The surface this binder covers is a spread of helices, strands and loops, where aromatic and aliphatic side chains lie among charged ones. It belongs to an rRNA small subunit methyltransferase F RNA-binding PUA-like domain-containing protein from a candidate division WOR-3 bacterium.

Here is the target: MVEKILKEIKNRFGIPEEVFTNWKLVLAGDLWIMSDEAYAFPIKNFSRRGIRLVRVYRDGYKLTTAGIQIFGKYATRNVLEISPEQVEDYLEGKDLFMNSSNVENGQVIVKCGDDYLGSGLYVNGKIKNQLPKGRRWY

And here is our starting design, an 85-residue helical minibinder: MSREELAEELIAALEIHIKMLRELGGDYFDRKLAEGLESLLEDLKRGNFSDETREKVEELERLAKANEFSQSQEIARGMKKLMDS

Backbone model:
Amino acid sequence: MVEKILKEIKNRFGIPEEVFTNWKLVLAGDLWIMSDEAYAFPIKNFSRRGIRLVRVYRDGYKLTTAGIQIFGKYATRNVLEISPEQVEDYLEGKDLFMNSSNVENGQVIVKCGDDYLGSGLYVNGKIKNQLPKGRRWY
Amino acid sequence: MSREELAEELIAALEIHIKMLRELGGDYFDRKLAEGLESLLEDLKRGNFSDETREKVEELERLAKANEFSQSQEIARGMKKLMDS
């Protein structure tokens, strides 16, 4: 199951499976990523470890905002560059429109320059904003 | 569980989580999160909790929740439990 999820992420975004080899990946509903130390930590008062990397749905997989902000820099496909003028709209949770795109319908990684901001859903020239609502950046 | 045991677990959790975040090598938000966690770790090791400490915990909880860092959320809850005990 984990191998299938990583293959699907690689197919969608081009993120090499090798970027994950030094981490512990745990499937507990969703796919979680953590260090060996975090994995081995005795959990007396804590039920959760690490970072949610991929949300697992009945009909697909979705990279999380945390996953994009950490691993988006390794992506080579379905990465959407937005202008500095669009960044404020995106960070406010607004949808975006594009004149042309080399992205496929479905989840896209939204970036500006070296900043990997979060998730979007691209459908035929429109990007539905998928940035979580609790957005305090800067 | 005693107050001392909770504090020891929080110190260990903070140290492990901070190291993990730094090793993952994320962007601006991950650095801000790690800095906040380090500041809380310092307060916890000194045992000196102030109104500023509580403000840091609340801010950590908001940032972690907004960006789906579940372990940081649990650390914030643990810190509140310790401060309220």

Every structure and binding outcome we discuss is a computational estimate, and none has been measured. Each mutant is made from the best design so far, the baseline, and compared with it.

Suppose I claim that the mutant with M1->Q and D27->Q binds about as well as the starting design. True or false? False; it is predicted to bind better, and becomes the baseline. Both positions lie in loops. Position 1 gives up its contact with target K44 and N45. But where D27 only grazed the target, Q27 hydrogen-bonds to the backbone of target Q69, D114 and Y116. A longer, neutral amide may suit this acidic neighbourhood, though neither substitution is tested alone.

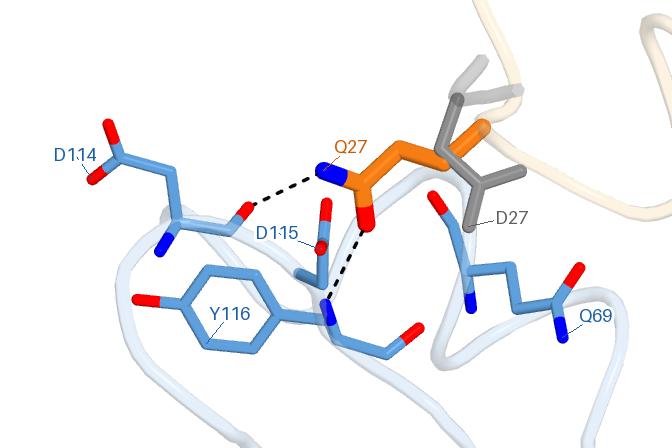
D27->Q beside target Q69, D114, D115 and Y116, with the old side chain gray, the new one orange and target residues blue. Throughout, dashed lines are the polar contacts of just the one model drawn; some don't hold up in repeat predictions, and the text doesn't count them.

Can you help me work out how K19->I, E23->D and D30->I affect recognition? Predicted recognition improves, so we keep all three. In helix 1, position 19 loses its salt bridge to target E37, and the shorter D23 scarcely reaches target W23. In helix 2, I30 rests against target I70, which the aspartate only brushed. That hydrophobic pairing plausibly outweighs the losses.

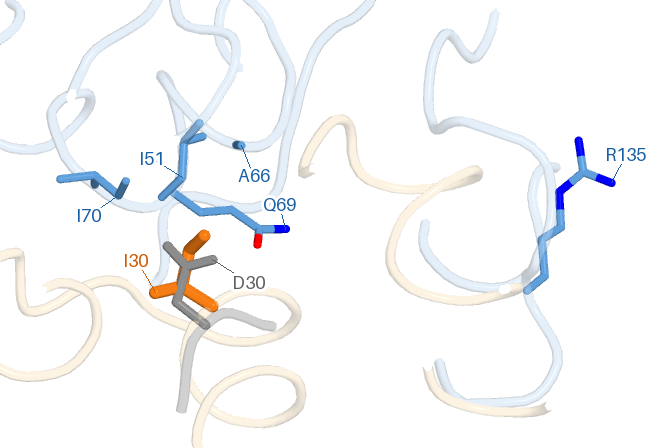
D30->I among target I51, A66, Q69, I70 and R135.

Would you call A13->L, Q27->E, I30->V and E59->D a gain or a loss? A large predicted gain, and our new baseline. In helix 1, L13 meets target F41 and F46 as alanine did, perhaps filling the space more fully. E27 loses glutamine's hydrogen bonds and sits near the like charge of target D115, V30 shifts from target I70 to Q69, and D59 in helix 3 makes no lasting contact. The leucine is a tempting explanation, but these contacts hardly account for the size of the gain.

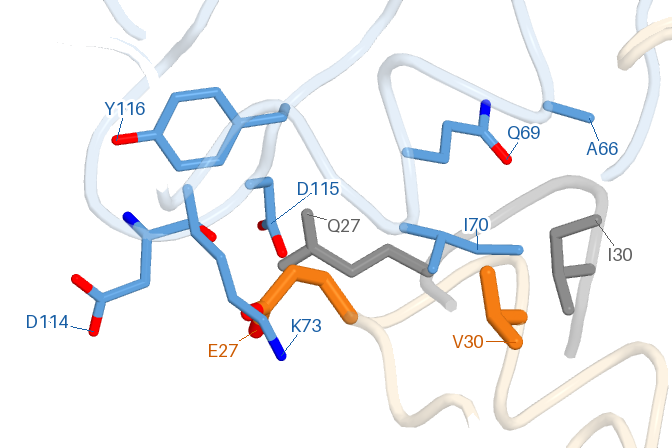
Q27->E and I30->V near target Q69, I70, D114 and D115.

Does the mutant with L6->M, L24->I, F69->H and E74->N bind more tightly than the baseline? No, far less tightly in the prediction. In helix 4, E74 hydrogen-bonded to the target's loop at S47 and R48; the shorter, neutral asparagine merely touches R48. The binder's loop residue H69 trades phenylalanine's contacts with target I51 and I70 for a hydrogen bond to Q69. In helix 1, M6 loosens from target N45 and F46, and I24 loses target I51. The blame may well be shared.

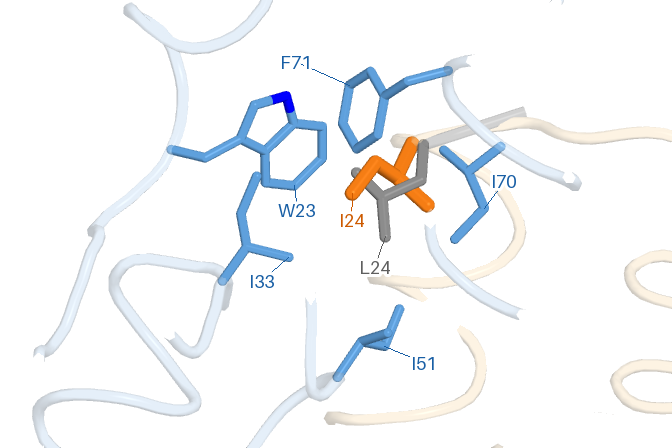
L24->I among target W23, I33, I51, I70 and F71.

Is it correct to say that the mutant with A12->Q, V30->A and E74->Y outperforms the baseline? No; it is predicted to underperform. Q12 keeps alanine's contact with target F41, while A30 largely withdraws from target Q69. Y74 lies against target I43 and R48 but makes none of glutamate's hydrogen bonds, which suggests that a ring is a poor substitute for a carboxylate along this loop.

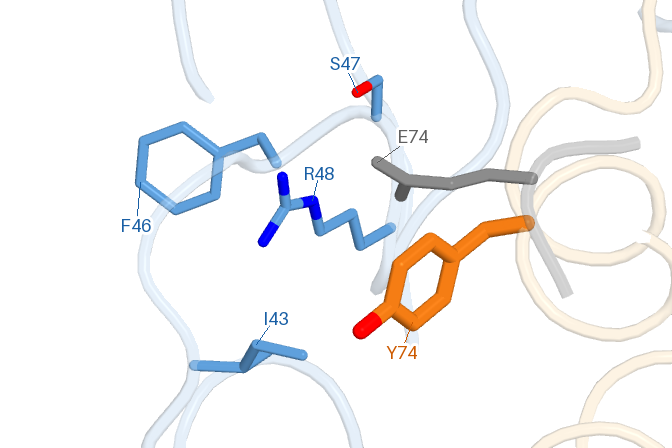
E74->Y beside target I43, F46, S47 and R48.

True or false: L10->H, E27->R, N67->G and Q71->Y together leave binding about the same? False; computed binding is far worse. R27 forms a salt bridge with target D115, but H10 lets go of target F46, and G67 in helix 3 loses hydrogen bonds to target A66 and Q69. In helix 4, Y71 still covers target R48 and R49, without glutamine's bonds to the backbone of R48 and G50. One attractive charge pair apparently cannot repay all that.

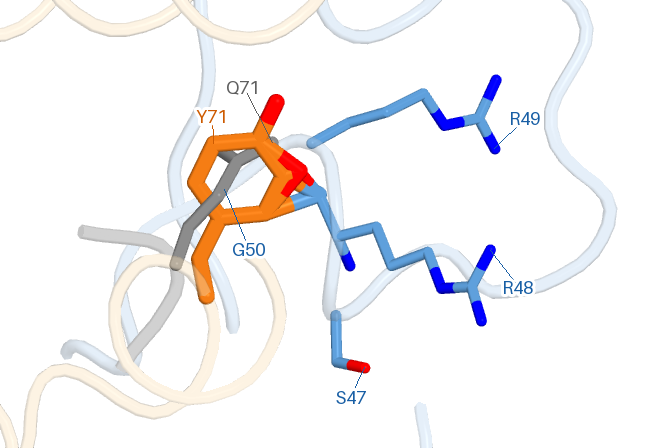
Q71->Y along target S47, R48, R49 and G50.

What do you suppose L24->Y and E27->L do to recognition? It suffers badly in the model. Y24 stays against target W23, I70 and F71, losing I51 and adding a backbone hydrogen bond to K73. L27 leaves target D115 for Q69 and I70. Placing a hydroxyl in an oily patch could be costly, but the contacts offer no clear explanation.

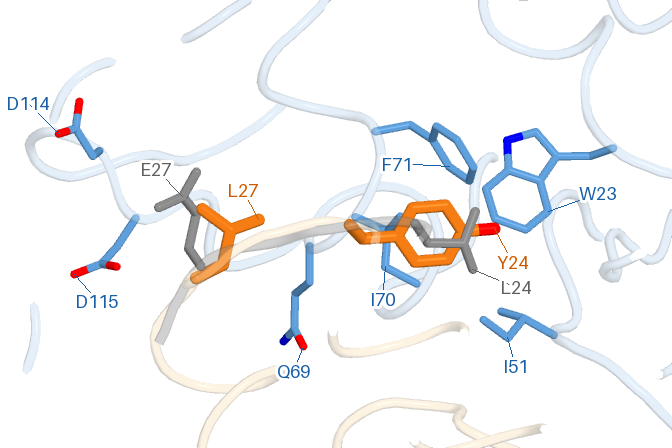
L24->Y and E27->L with target W23, Q69, I70, F71 and D115.

In your view, are L21->I, A66->Y and S70->D a gain or a loss? A gain, by prediction, and all three join the baseline. In helix 3, the binder's A66 touched target R135; tyrosine instead lies against L131 and hydrogen-bonds to the backbone of L91. In helix 4, D70 keeps serine's contact with target W32 and adds a salt bridge to R52. I21, like the leucine before it, only skims target I51. Tyrosine's reach, aspartate's charge or both could be responsible.

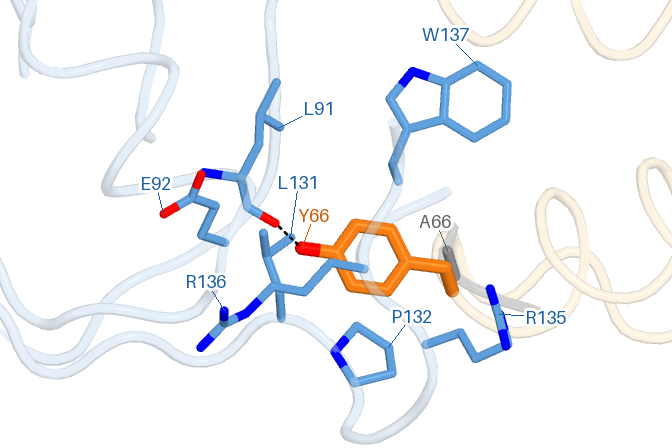
A66->Y among target L91, L131, P132, R135 and W137.

Do L13->V, E27->R and N67->L tighten binding relative to this baseline? No, it is expected to be much weaker. V13 still meets target F41 and F46, though with a smaller side chain. L67 touches target T65 and A66 but loses the hydrogen bonds to A66 and Q69. R27 again replaces repulsion from target D115 with a salt bridge, and again comes with a substitution at binder position 67, so we cannot judge the arginine itself.

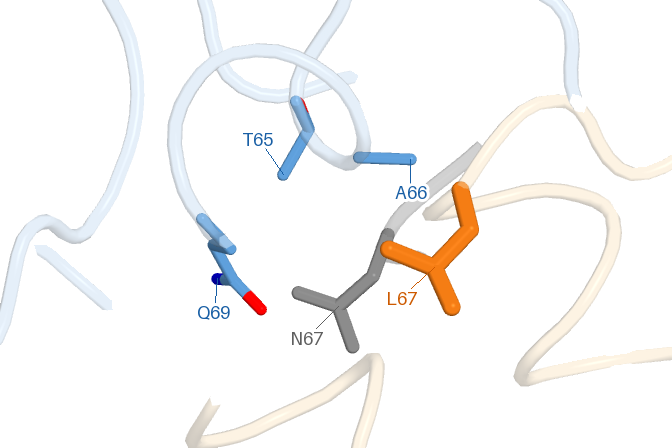
N67->L beside target T65, A66 and Q69.

Can we say that the mutant with Q1->M, E9->M and Y66->A beats the baseline? We cannot; its predicted binding is worse. In helix 1, E9 hydrogen-bonded to target K44 and N45, whereas methionine offers only nonpolar contact with that loop. The binder's A66 loses tyrosine's hold on target L91 and L131, and M1 only brushes target N45. Either loss of hydrogen bonding could matter.

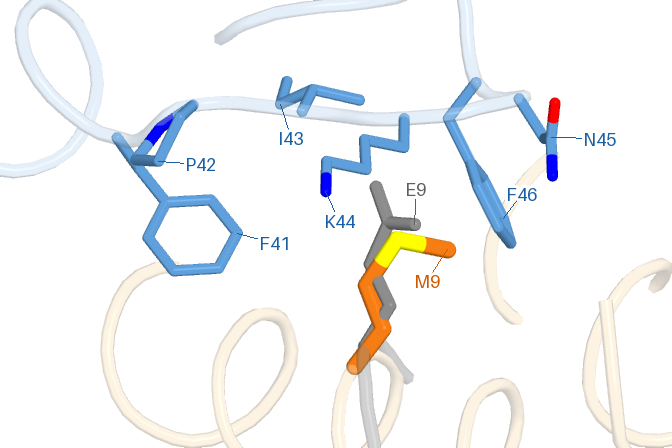
E9->M along the target loop from F41 to F46.

I claim that the mutant with L24->V and F29->M matches the baseline. True or false? False; it is modelled as binding worse. V24 keeps target W23 and I70 and exchanges F71 for I51. In helix 2, F29 spanned target Q69, L91, L117 and W137, while methionine loses L117 and W137. A broad ring may fill this site better than a flexible chain, although the valine could contribute too.

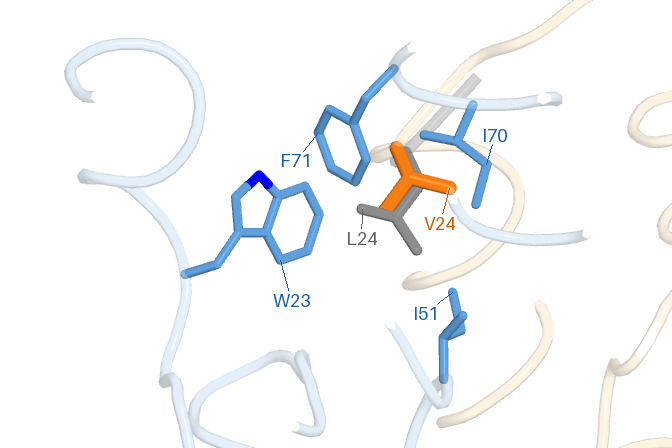
L24->V among target W23, I51, I70 and F71.

How might E5->T and L24->F change recognition? It looks essentially the same in the prediction, and the baseline stays. Position 5 in helix 1 is at the fringe of the interface either way. F24 keeps leucine's partners and adds target I33 and I51, while binder D23 loses contact with target W23. The patch seems to have room for a ring, but touching more residues need not bring a gain.

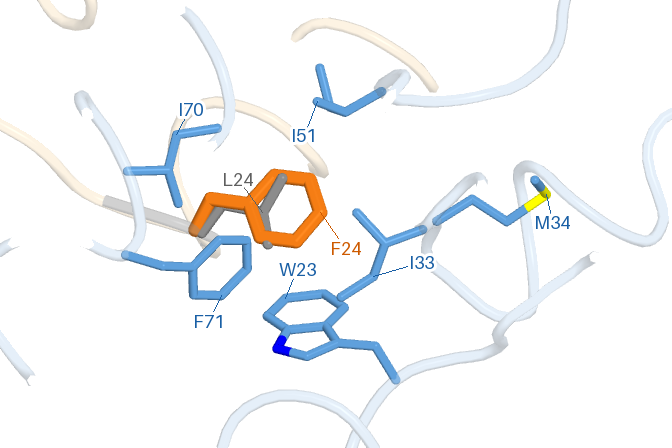
L24->F among target W23, I33, M34, I51, I70 and F71.

Would you count E9->H, G25->S, F29->N and D70->T as a gain or a loss? A large predicted loss. This mutant cannot be placed reliably on the target, so we can reason only from the old contacts. The loop residue G25 hardly touched it, but E9 bonded to target K44 and N45, F29 occupied a largely hydrophobic site, and D70 paired with target R52. Disturbing them together may remove too many anchors.

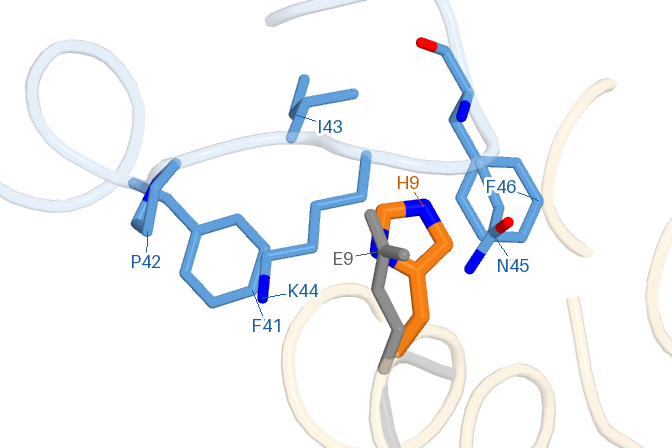
E9->H, laid onto the baseline's pose, beside target F41 to F46.

Does the mutant with F29->G, Y66->A and Q71->M hold the target more tightly? No, far less tightly, as computed. Two binder rings disappear: G29 has only a backbone hydrogen bond to target Q69, and A66 no longer reaches target L91 or L131. M71 touches target R49 but lacks the amide that bonded to the neighbouring backbone. Lost packing and lost polar contacts probably add up.

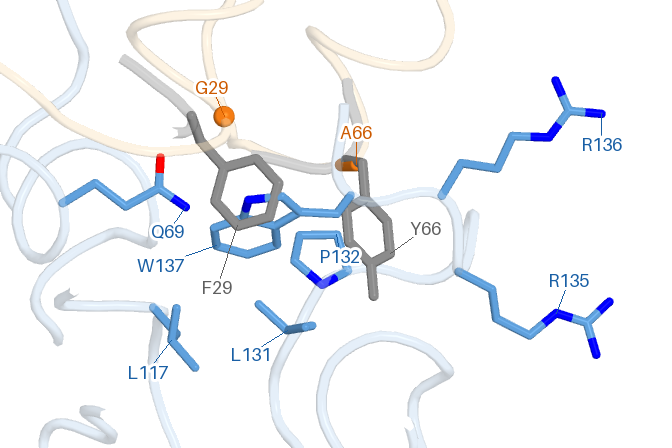
Y66->A and F29->G with target Q69, L117, L131, P132 and W137.

Is it fair to say that I21->Y and F69->M improve on the baseline? No; predicted binding falls far short. Y21 makes firmer contact with target I51, but M69 loses target I51 and I70, keeping only A66. Histidine at position 69 lost the same partners, which hints that phenylalanine fits this hydrophobic spot particularly well, though neither mutant isolates it.

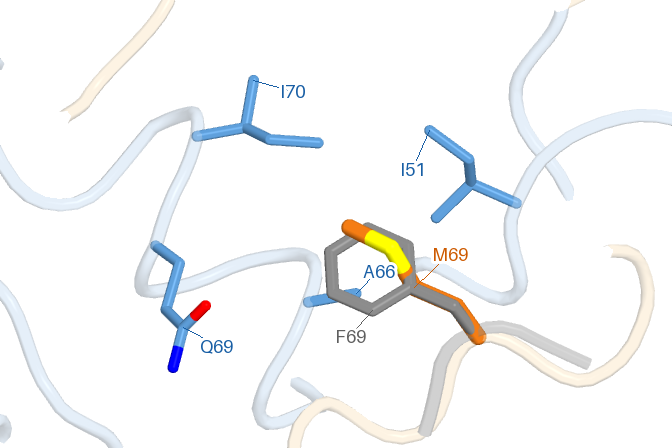
F69->M beside target I51, A66, Q69 and I70.

True or false: the mutant with E9->D, E68->D and Q71->R binds about as well as the baseline? False; it is predicted to bind far worse. D9 keeps the charge but, one carbon shorter, loses steady contact with the target. R71 loses the hydrogen bonds to target R48 and G50. The loop residue D68 keeps a salt bridge to target R55 and gains one to R52, but gives up hydrogen bonds to T65. Reach and geometry seem to matter beyond charge alone.

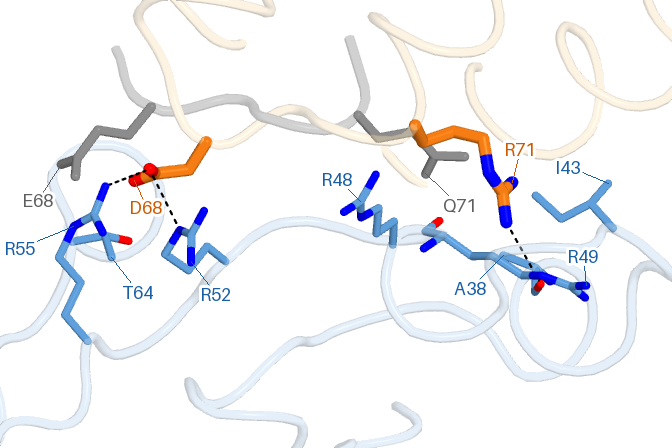
E68->D and Q71->R near target R48, R49, R52, R55 and T64.

The best design overall is therefore the baseline that emerged with L21->I, A66->Y and S70->D. It also carries M1->Q, A13->L, K19->I, E23->D, D27->E, D30->V and E59->D, and is predicted to bind far better than the start, with a confidently modelled interface.

Its sequence is: QSREELAEELIALLEIHIIMIRDLGGEYFVRKLAEGLESLLEDLKRGNFSDETREKVEDLERLAKYNEFDQSQEIARGMKKLMDS

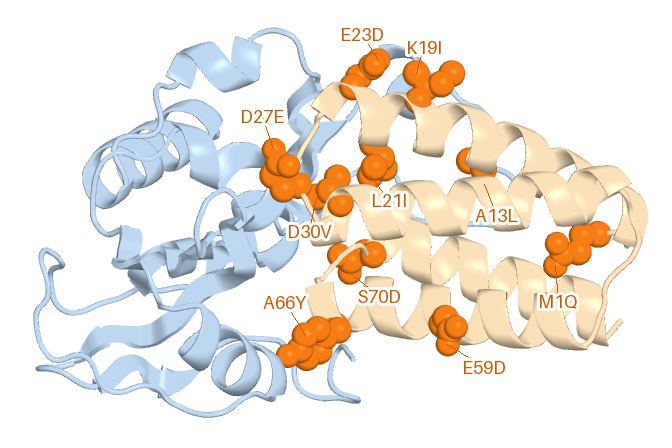
The whole final complex, with the target pale blue, the binder pale orange and side chains that differ from the start as orange spheres.

So what does this target want? Our substitutions came in groups, so the preferences are inferences. The predictions favor a hydrophobic face on helix 1, with L6, L10, L13 and I16 around target F41 and F46, M20 against target M34 and I51, and leucine or phenylalanine at position 24 against target W23, I70 and F71. They favor rings at binder positions 29, 66 and 69, lying on target L91 and L117, on L131, and on I51 and I70, respectively.

Around that packing, they favor polar residues that reach the target's backbone: E9 to target K44 and N45, N67 and E68 around target T65 and A66, and Q71 and E74 to the target loop from S47 to G50. Acids at binder positions 68 and 70 complement target R55 and R52. They disfavor designs that strip away the rings, shorten the glutamates at 9 and 74, or trade those hydrogen bonds for bulk, even when a new salt bridge appears elsewhere.